Designing a nanobody against the Rus Holliday junction resolvase

Our target is the Rus Holliday junction resolvase: MISISVPLPAKELSPNARVHWRVKARATKSARENAFAAAIVHGKPMWKAASVLCVFTFKDKRSRDRDNLLSSLKAVFDGLADAGVVANDSALTYKPVEITAPDKANPRVVIYIEETK

Our starting nanobody, numbered sequentially like the target: QVQLQESGGGSVQAGGSLTLSCAASGYTRRILARGWFRQAPGKENEGVAAIPIRGAFFTYADSVKGRFTISRDNAKDTVYLRMNSLKPEDTAIYYCASFMRRDSPGPFERYWGQGTQVTVSS

Backbone model:
């Protein structure tokens, strides 16, 4: 099992966001590169199948659309594949997202990745 | 394609500090991230710290968090590892790594430096 921590997804990465494509492209690239860097310290397992559990910690208690949370992490999952955790993101199976109690000091997403067979 | 040269290793007493540097030369435009790895005698290679080529979200192994700081100077194609509060357990060969996008489909290409010895005595 591998765990990584990444920033909460930029609002531009929400599937509901209405932003210029260049703004979204920049946010996508940044998220992908951050996930890549977070993953490479764990080696290069090249798992053929893996499950992910994404655990969100926000700074407040506002209600969030759980379907949109997972979709906002597409670039992060691409970064995991870039890092060699899996061969490509089609190898990933997604568990239901979890949301923790708020943490104003350290809002983040913790992603747990586990080989499956 | 990319050559990496570490420097700054050496011997120090426990509680001491060292700063490692790693200069990249050659074809550096495809670098996505850079990092430091270490291998202690009889142990597996472990990741120490990593930094994306752009942005400020740095990653550290739990064993070095709060003691080590990774930084970069992209104008010089150089990455640094500042190591404070060194412990005997930090004794290892430290390797710089650069992680490169491939031209073809597939995972990254990883390039290693030759390593620099860090020895921390009690």
């Amino acid at each position: 099992m591998i765990s990584i921590s990444v920033p909460l997804p930029a609002k531009e990465l929400s599937p509901n966001a209405r932003v210029h494509w260049r703004v979204k492209a920049r946010a996508t690239k940044s998220a992908r590169e951050n996930a890549f860097a977070a993953a490479i310290v764990h080696g290069k397992p090249m798992w053929k199948a893996a499950s992910v559990l994404c655990v969100f910690t926000f700074k407040d208690k506002r209600s969030r659309d759980r379907d949109n949370l997972l979709s906002s992490l597409k670039a992060v999952f691409d970064g995991l594949a870039d890092a060699g955790v899996v061969a490509n993101d089609s190898a990933l199976t997604y568990k239901p997202v979890e949301i923790t109690a708020p943490d104003k000091a350290n809002p983040r997403v913790v992603i747990y990745i586990e080989e499956t067979k | 394609q990319v050559q990496l040269q570490e420097s700054g290793g050496g011997s120090v007493q426990a509680g001491g500090s060292l700063t490692l540097s790693c200069a990249a030369s050659g074809y550096t435009r495809r670098i996505l991230a850079r990092g430091w790895f270490r291998q202690a005698p009889g142990k597996e290679n472990e990741g120490v710290a990593a930094i994306p080529i752009r942005g400020a979200f740095f990653t550290y192994a739990d064993s070095v968090k709060g003691r080590f700081t990774i930084s970069r100077d992209n104008a010089k194609d150089t990455v640094y590892l500042r190591m404070n509060s060194l412990k005997p357990e930090d004794t290892a060969i430290y390797y710089c790594a650069s992680f490169m996008r491939r031209d073809s489909p597939g995972p990254f290409e990883r390039y290693w430096g030759q390593g620099t010895q860090v020895t921390v005595s009690s």

Every structure and every effect on binding described here is a computed prediction, not a measurement.

1. We begin with F99S in the binder's CDR3, and modeling suggests that the binder loses affinity. F99 rests against F36 and I40, two hydrophobic residues on a target helix. With serine, the model cannot place the binder reliably, so we have no new contacts to read. Presumably a small polar group is a poor cover for that greasy patch. We keep the starting design as the current lead.

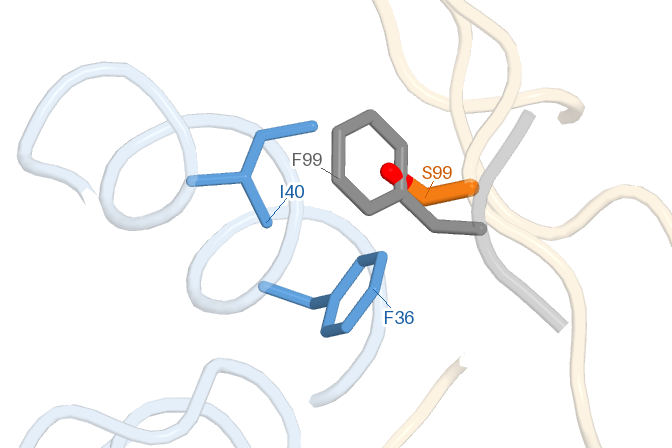
F99S beside the target's F36 and I40, with the old side chain in gray, the new one in orange and target residues in blue. Only one of the repeated predictions is pictured each time, with dashes for its possible hydrogen bonds; the description keeps to bonds found in a majority of the models.

2. With P52D, in CDR2, affinity will probably increase. Proline touches the target's A37; aspartate gives that up and sits near the target's E33, a like charge, which hardly sounds helpful. But look at the neighbors. The binder's R30 gains a salt bridge to E33, though it also nears the target's K29, while the binder's R54 leaves K29 and hydrogen-bonds to the target's S30. The benefit may come from this rearrangement, and we carry D52 forward.

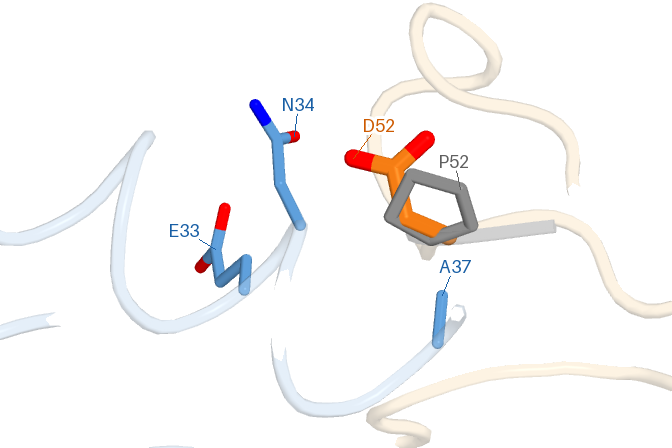
P52D with the target's E33, N34 and A37.

3. The interface with F57W, also in CDR2, is likely weaker than that of the current lead. Phenylalanine lies between the target's V6 and P7 on one side and its helix residues N34, A37 and A38 on the other. Tryptophan adds a hydrogen bond to the backbone of the target's S5 but lets go of both alanines, and the binder's R30 loses its salt bridge. The larger ring seems to fit less well, so F57 stays.

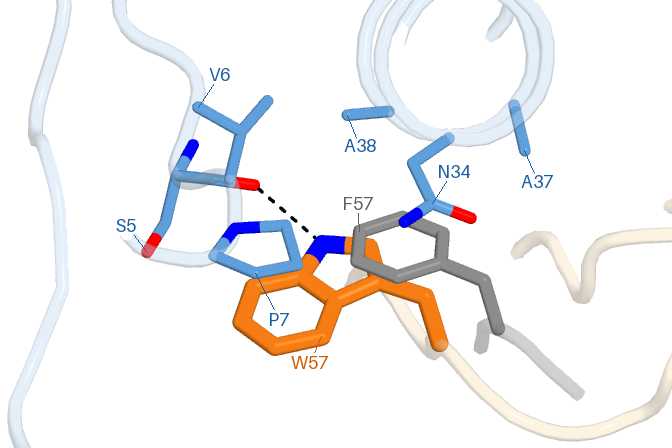
F57W among the target's S5, V6, P7, N34, A37 and A38.

4. Modeling suggests that, upon the CDR3 replacement F108Y, the binder gains affinity. Both rings lie against the same target residues: F36, I40, K44 and A83. A hydroxyl could suit a site where hydrophobic surface meets charged side chains, but no new hydrogen bond appears, and the contacts do not explain the gain. Y108 joins the current lead.

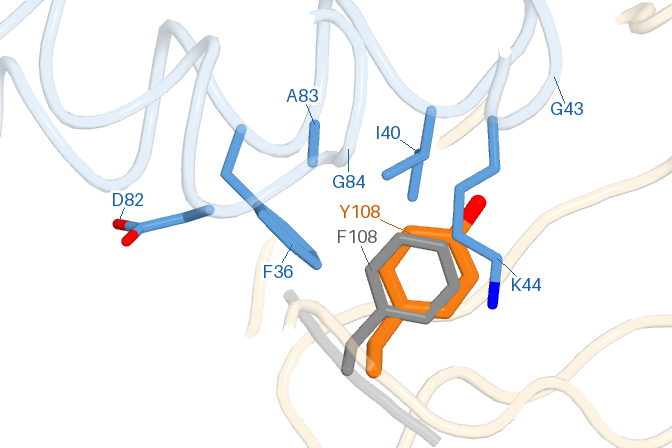
F108Y with the target's F36, I40, K44, D82 and A83.

5. If we make F99L, affinity will probably fall sharply. Leucine keeps the hydrophobic character of the side chain facing the target's F36 and I40, yet, as with serine, no dependable binding arrangement emerges. Taking the two replacements together, we can infer that greasiness is not enough, and that the size and flat face of phenylalanine matter. We keep F99.

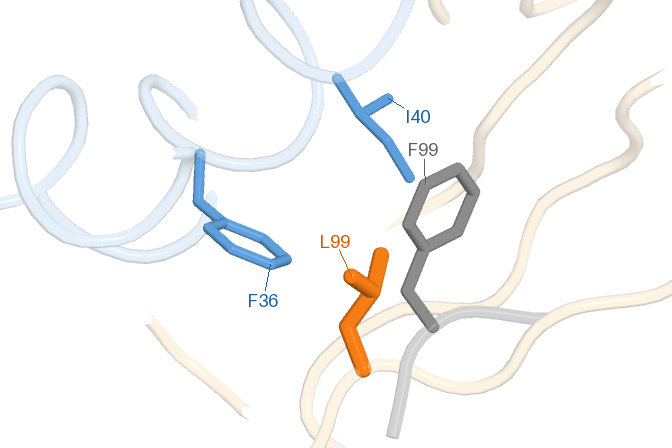
F99L next to the target's F36 and I40.

6. With T59W, in CDR2, the interface is likely far weaker than the current lead's. Threonine sits against the target's A38, and with tryptophan the model no longer settles on a position for the binder. A plausible reading is that the binder comes too close to the helix here to admit a double ring. T59 remains.

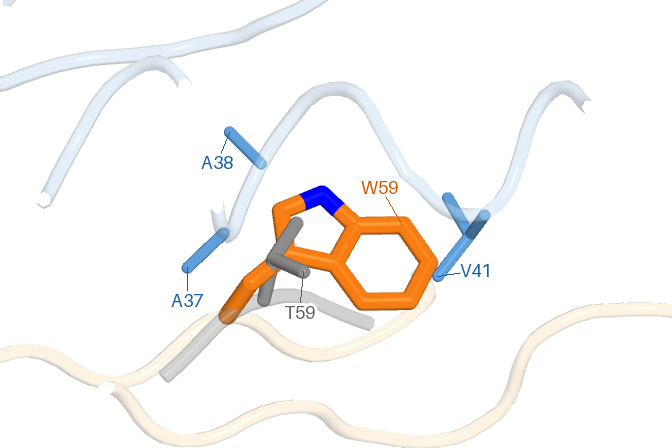
T59W near the target's A37, A38 and V41.

7. Modeling suggests that F57Y costs the binder a great deal of affinity. Tyrosine retains the target's V6, P7, N34 and A38, loses A37, and, like tryptophan, hydrogen-bonds to the backbone of S5. Reaching that backbone may draw the ring away from its best seat, although so modest a change in contacts does not explain so large a loss. Notice that an extra hydrogen bond need not mean a better design. We stay with phenylalanine.

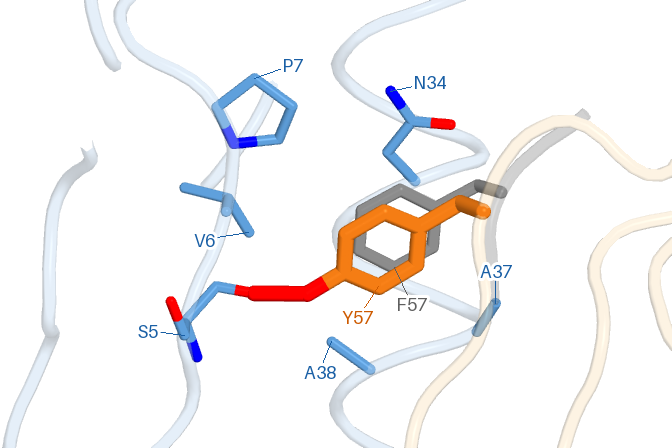
F57Y with the target's S5, V6, P7, N34, A37 and A38.

8. In the event of F57T, affinity will probably drop steeply. Threonine still reaches the target's N34 and A38, but not V6, P7 or A37. Elsewhere, the binder's framework residue F37 parts from the target's V41, and R54 loses its hydrogen bond to the target's S30. All the replacements at 57 give up A37, which suggests that phenylalanine has the particular shape needed to span this site. It stays in place.

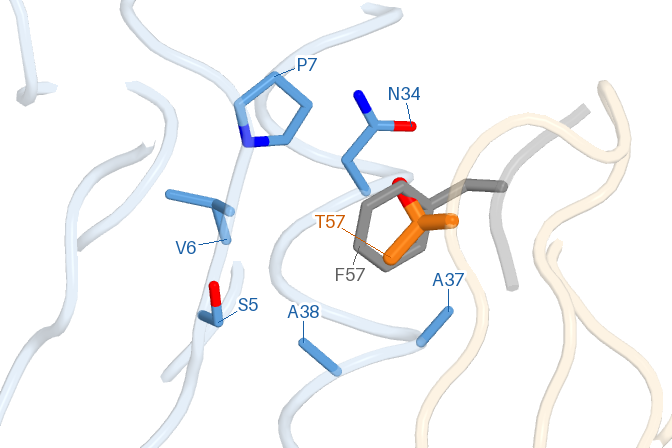
F57T with the target's V6, P7, N34, A37 and A38.

9. The interface with Y108G is likely poorer than that of the current lead. Removing the ring takes away its contacts with the target's F36, I40, K44 and A83, leaving glycine just grazing D82. The binder's R110 moves in against K44 and hydrogen-bonds to the backbone of A83, but apparently this does not make up for the lost packing. We retain Y108.

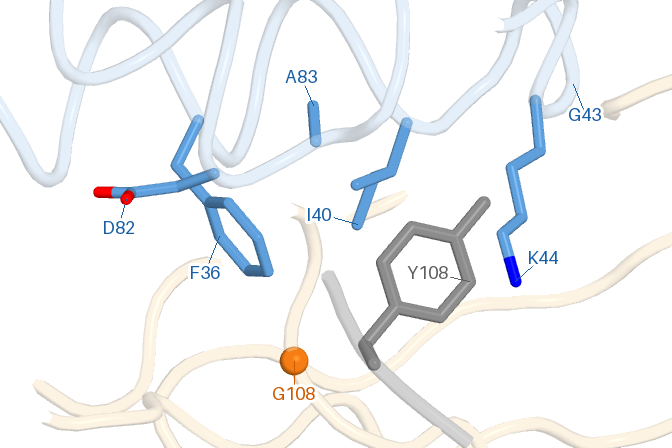
Y108G with the target's F36, I40, K44, D82 and A83.

10. Modeling suggests that, upon G55T in CDR2, the binder gains affinity. Glycine has no lasting contact with the target, whereas threonine leans on the target's S30 and hydrogen-bonds to its N34. The binder's R54 gives up those same contacts and shifts toward the target's K29, as the binder's R30 moves away from it. A small side chain with both a methyl and a hydroxyl seems well matched to this polar stretch of helix. T55 enters the current lead.

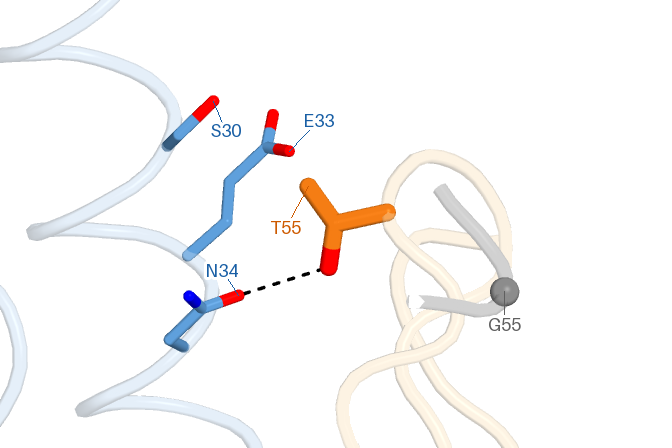
G55T with the target's S30, E33 and N34, the old binder laid onto the new pose.

11. With I53L, affinity will probably decrease a great deal. Neither side chain at this CDR2 position makes steady contact with the target. What changes is next door, where R54 loses its packing against the target's K29 and its hydrogen bond to S30. Isoleucine branches closer to the backbone than leucine does, and it may be holding the loop in a shape that presents R54 properly. We keep I53.

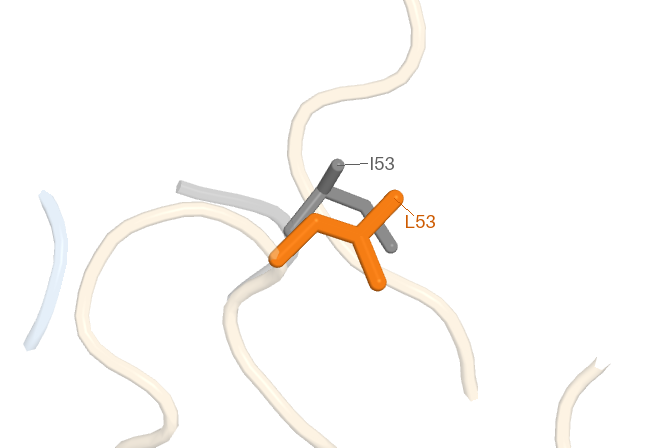
I53L, with no target residue close enough to be drawn.

12. For R54Y, the interface is likely weaker than the current lead's. Arginine forms a salt bridge with the target's E33, hydrogen-bonds to S30 and lies along K29, despite their shared positive charge. Tyrosine only brushes E33. The binder's R30 takes over the salt bridge and the place beside K29, but the binder's A50 loses the target's I40. A long, charged hydrogen-bond donor appears to serve better here than a ring, so R54 stays.

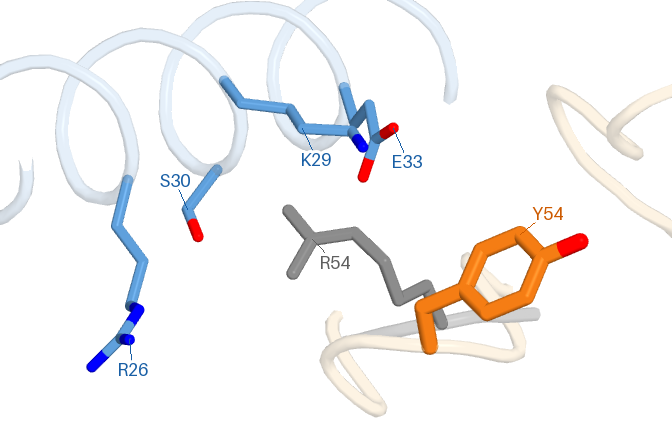
R54Y with the target's R26, K29, S30 and E33.

13. Modeling suggests that, upon Y108W, the binder loses much of its affinity. The local contacts look attractive: tryptophan keeps the target's F36, K44 and A83, reaches I40, and hydrogen-bonds to the backbone of D82 and A83. However, the binder's neighboring P107 comes away from the target's D82 and G84. The bulkier ring may displace CDR3, though the contacts alone do not account for the size of the loss. Tyrosine remains.

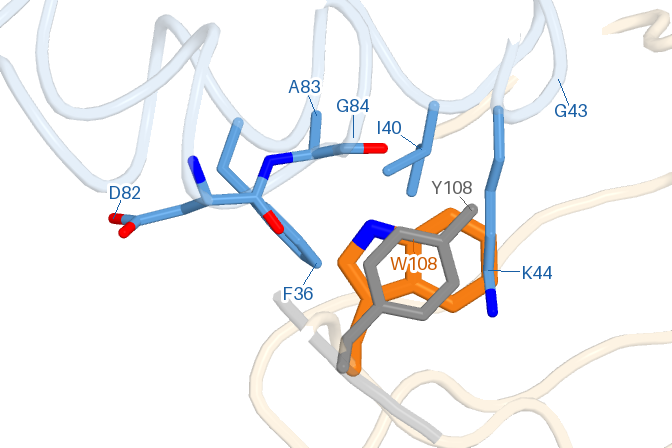
Y108W with the target's F36, I40, K44, D82, A83 and G84.

14. In the event of D52N, affinity will probably rise. Asparagine is about the size of aspartate but neutral, so the like-charge pairing with the target's E33 disappears, and a hydrogen bond to its N34 forms. The binder's L32 now touches E33 and F57 regains A37, although P107 leaves the target's D82 and G84. Relief of repulsion together with the new bond is a reasonable explanation. We carry N52 forward.

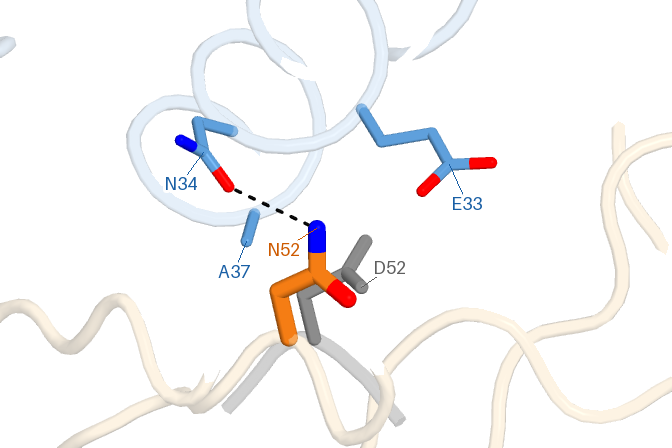
D52N with the target's E33, N34 and A37.

15. The interface with N52M is likely much worse than that of the current lead. Methionine trades the hydrogen bond to the target's N34 for packing against E33, F36 and A37. CDR3 picks up contacts, but the binder's A33 loses the target's F36, and R54 loses its hold on K29 and S30. The longer side chain may crowd its neighbors off the helix. Across the variants, a compact polar residue seems to suit position 52, and we keep asparagine.

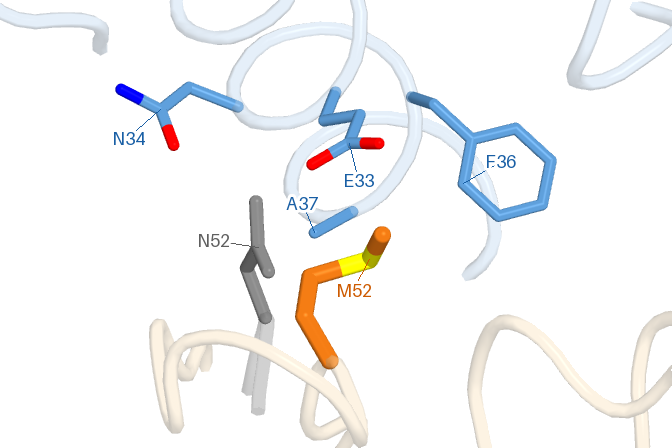
N52M with the target's E33, N34, F36 and A37.

16. Modeling suggests that, upon L32V in CDR1, the binder retains about the same affinity. Leucine touches the target's E33 and F36; the shorter valine reaches only E33. Elsewhere, F57 loses the target's A37, Y108 shifts from A83 to D82, and the binder's R110 gains contacts with K44 and A83. These changes may roughly cancel, and the current lead keeps L32.

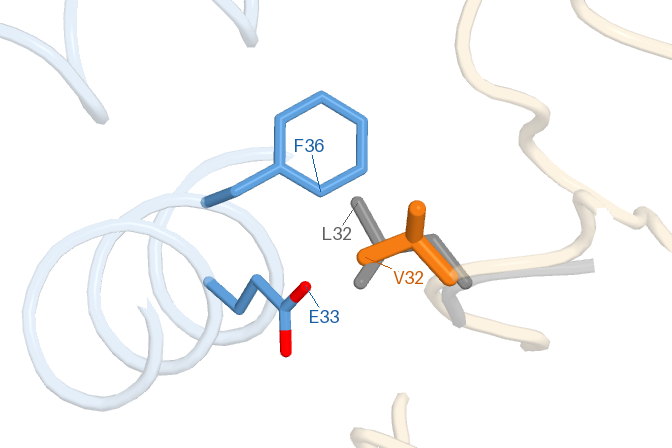
L32V beside the target's E33 and F36.

The best design overall therefore carries P52N (by way of aspartate), G55T and F108Y. It is predicted to bind far better than the starting nanobody, and its interface is modeled with confidence.

Here is its sequence: QVQLQESGGGSVQAGGSLTLSCAASGYTRRILARGWFRQAPGKENEGVAAINIRTAFFTYADSVKGRFTISRDNAKDTVYLRMNSLKPEDTAIYYCASFMRRDSPGPYERYWGQGTQVTVSS

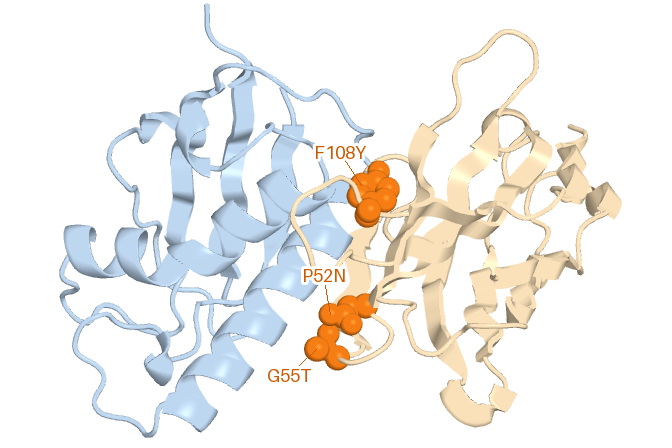
The final complex, with the target in pale blue, the binder in pale orange and the side chains that differ from the start as orange spheres.

So what does this target want from a binder? The predictions favor single aromatic rings over its hydrophobic surface: phenylalanine at binder position 99 against the target's F36 and I40, tyrosine at 108 across F36, I40, K44 and A83, and phenylalanine at 57 between V6 and P7 and the helix at A37 and A38. The binder's A33, F37 and A50 add packing, though none was varied, and position 32 accepts leucine or valine.

At the polar end of that helix, the predictions favor hydrogen-bonding side chains in CDR2. Compact, neutral N52 and T55 both engage the target's N34, while R54 reaches its S30 and E33. Isoleucine is preferred at 53, probably to support the loop.

The modeled results argue against tryptophan at 57, 59 or 108, tyrosine at 57, and the smaller residues tried in place of the rings at 57, 99 and 108. They also disfavor tyrosine at 54, leucine at 53 and, relative to asparagine, a negative charge or a long hydrophobic side chain at 52. Throughout, an added contact is worth judging by what happens to the contacts around it.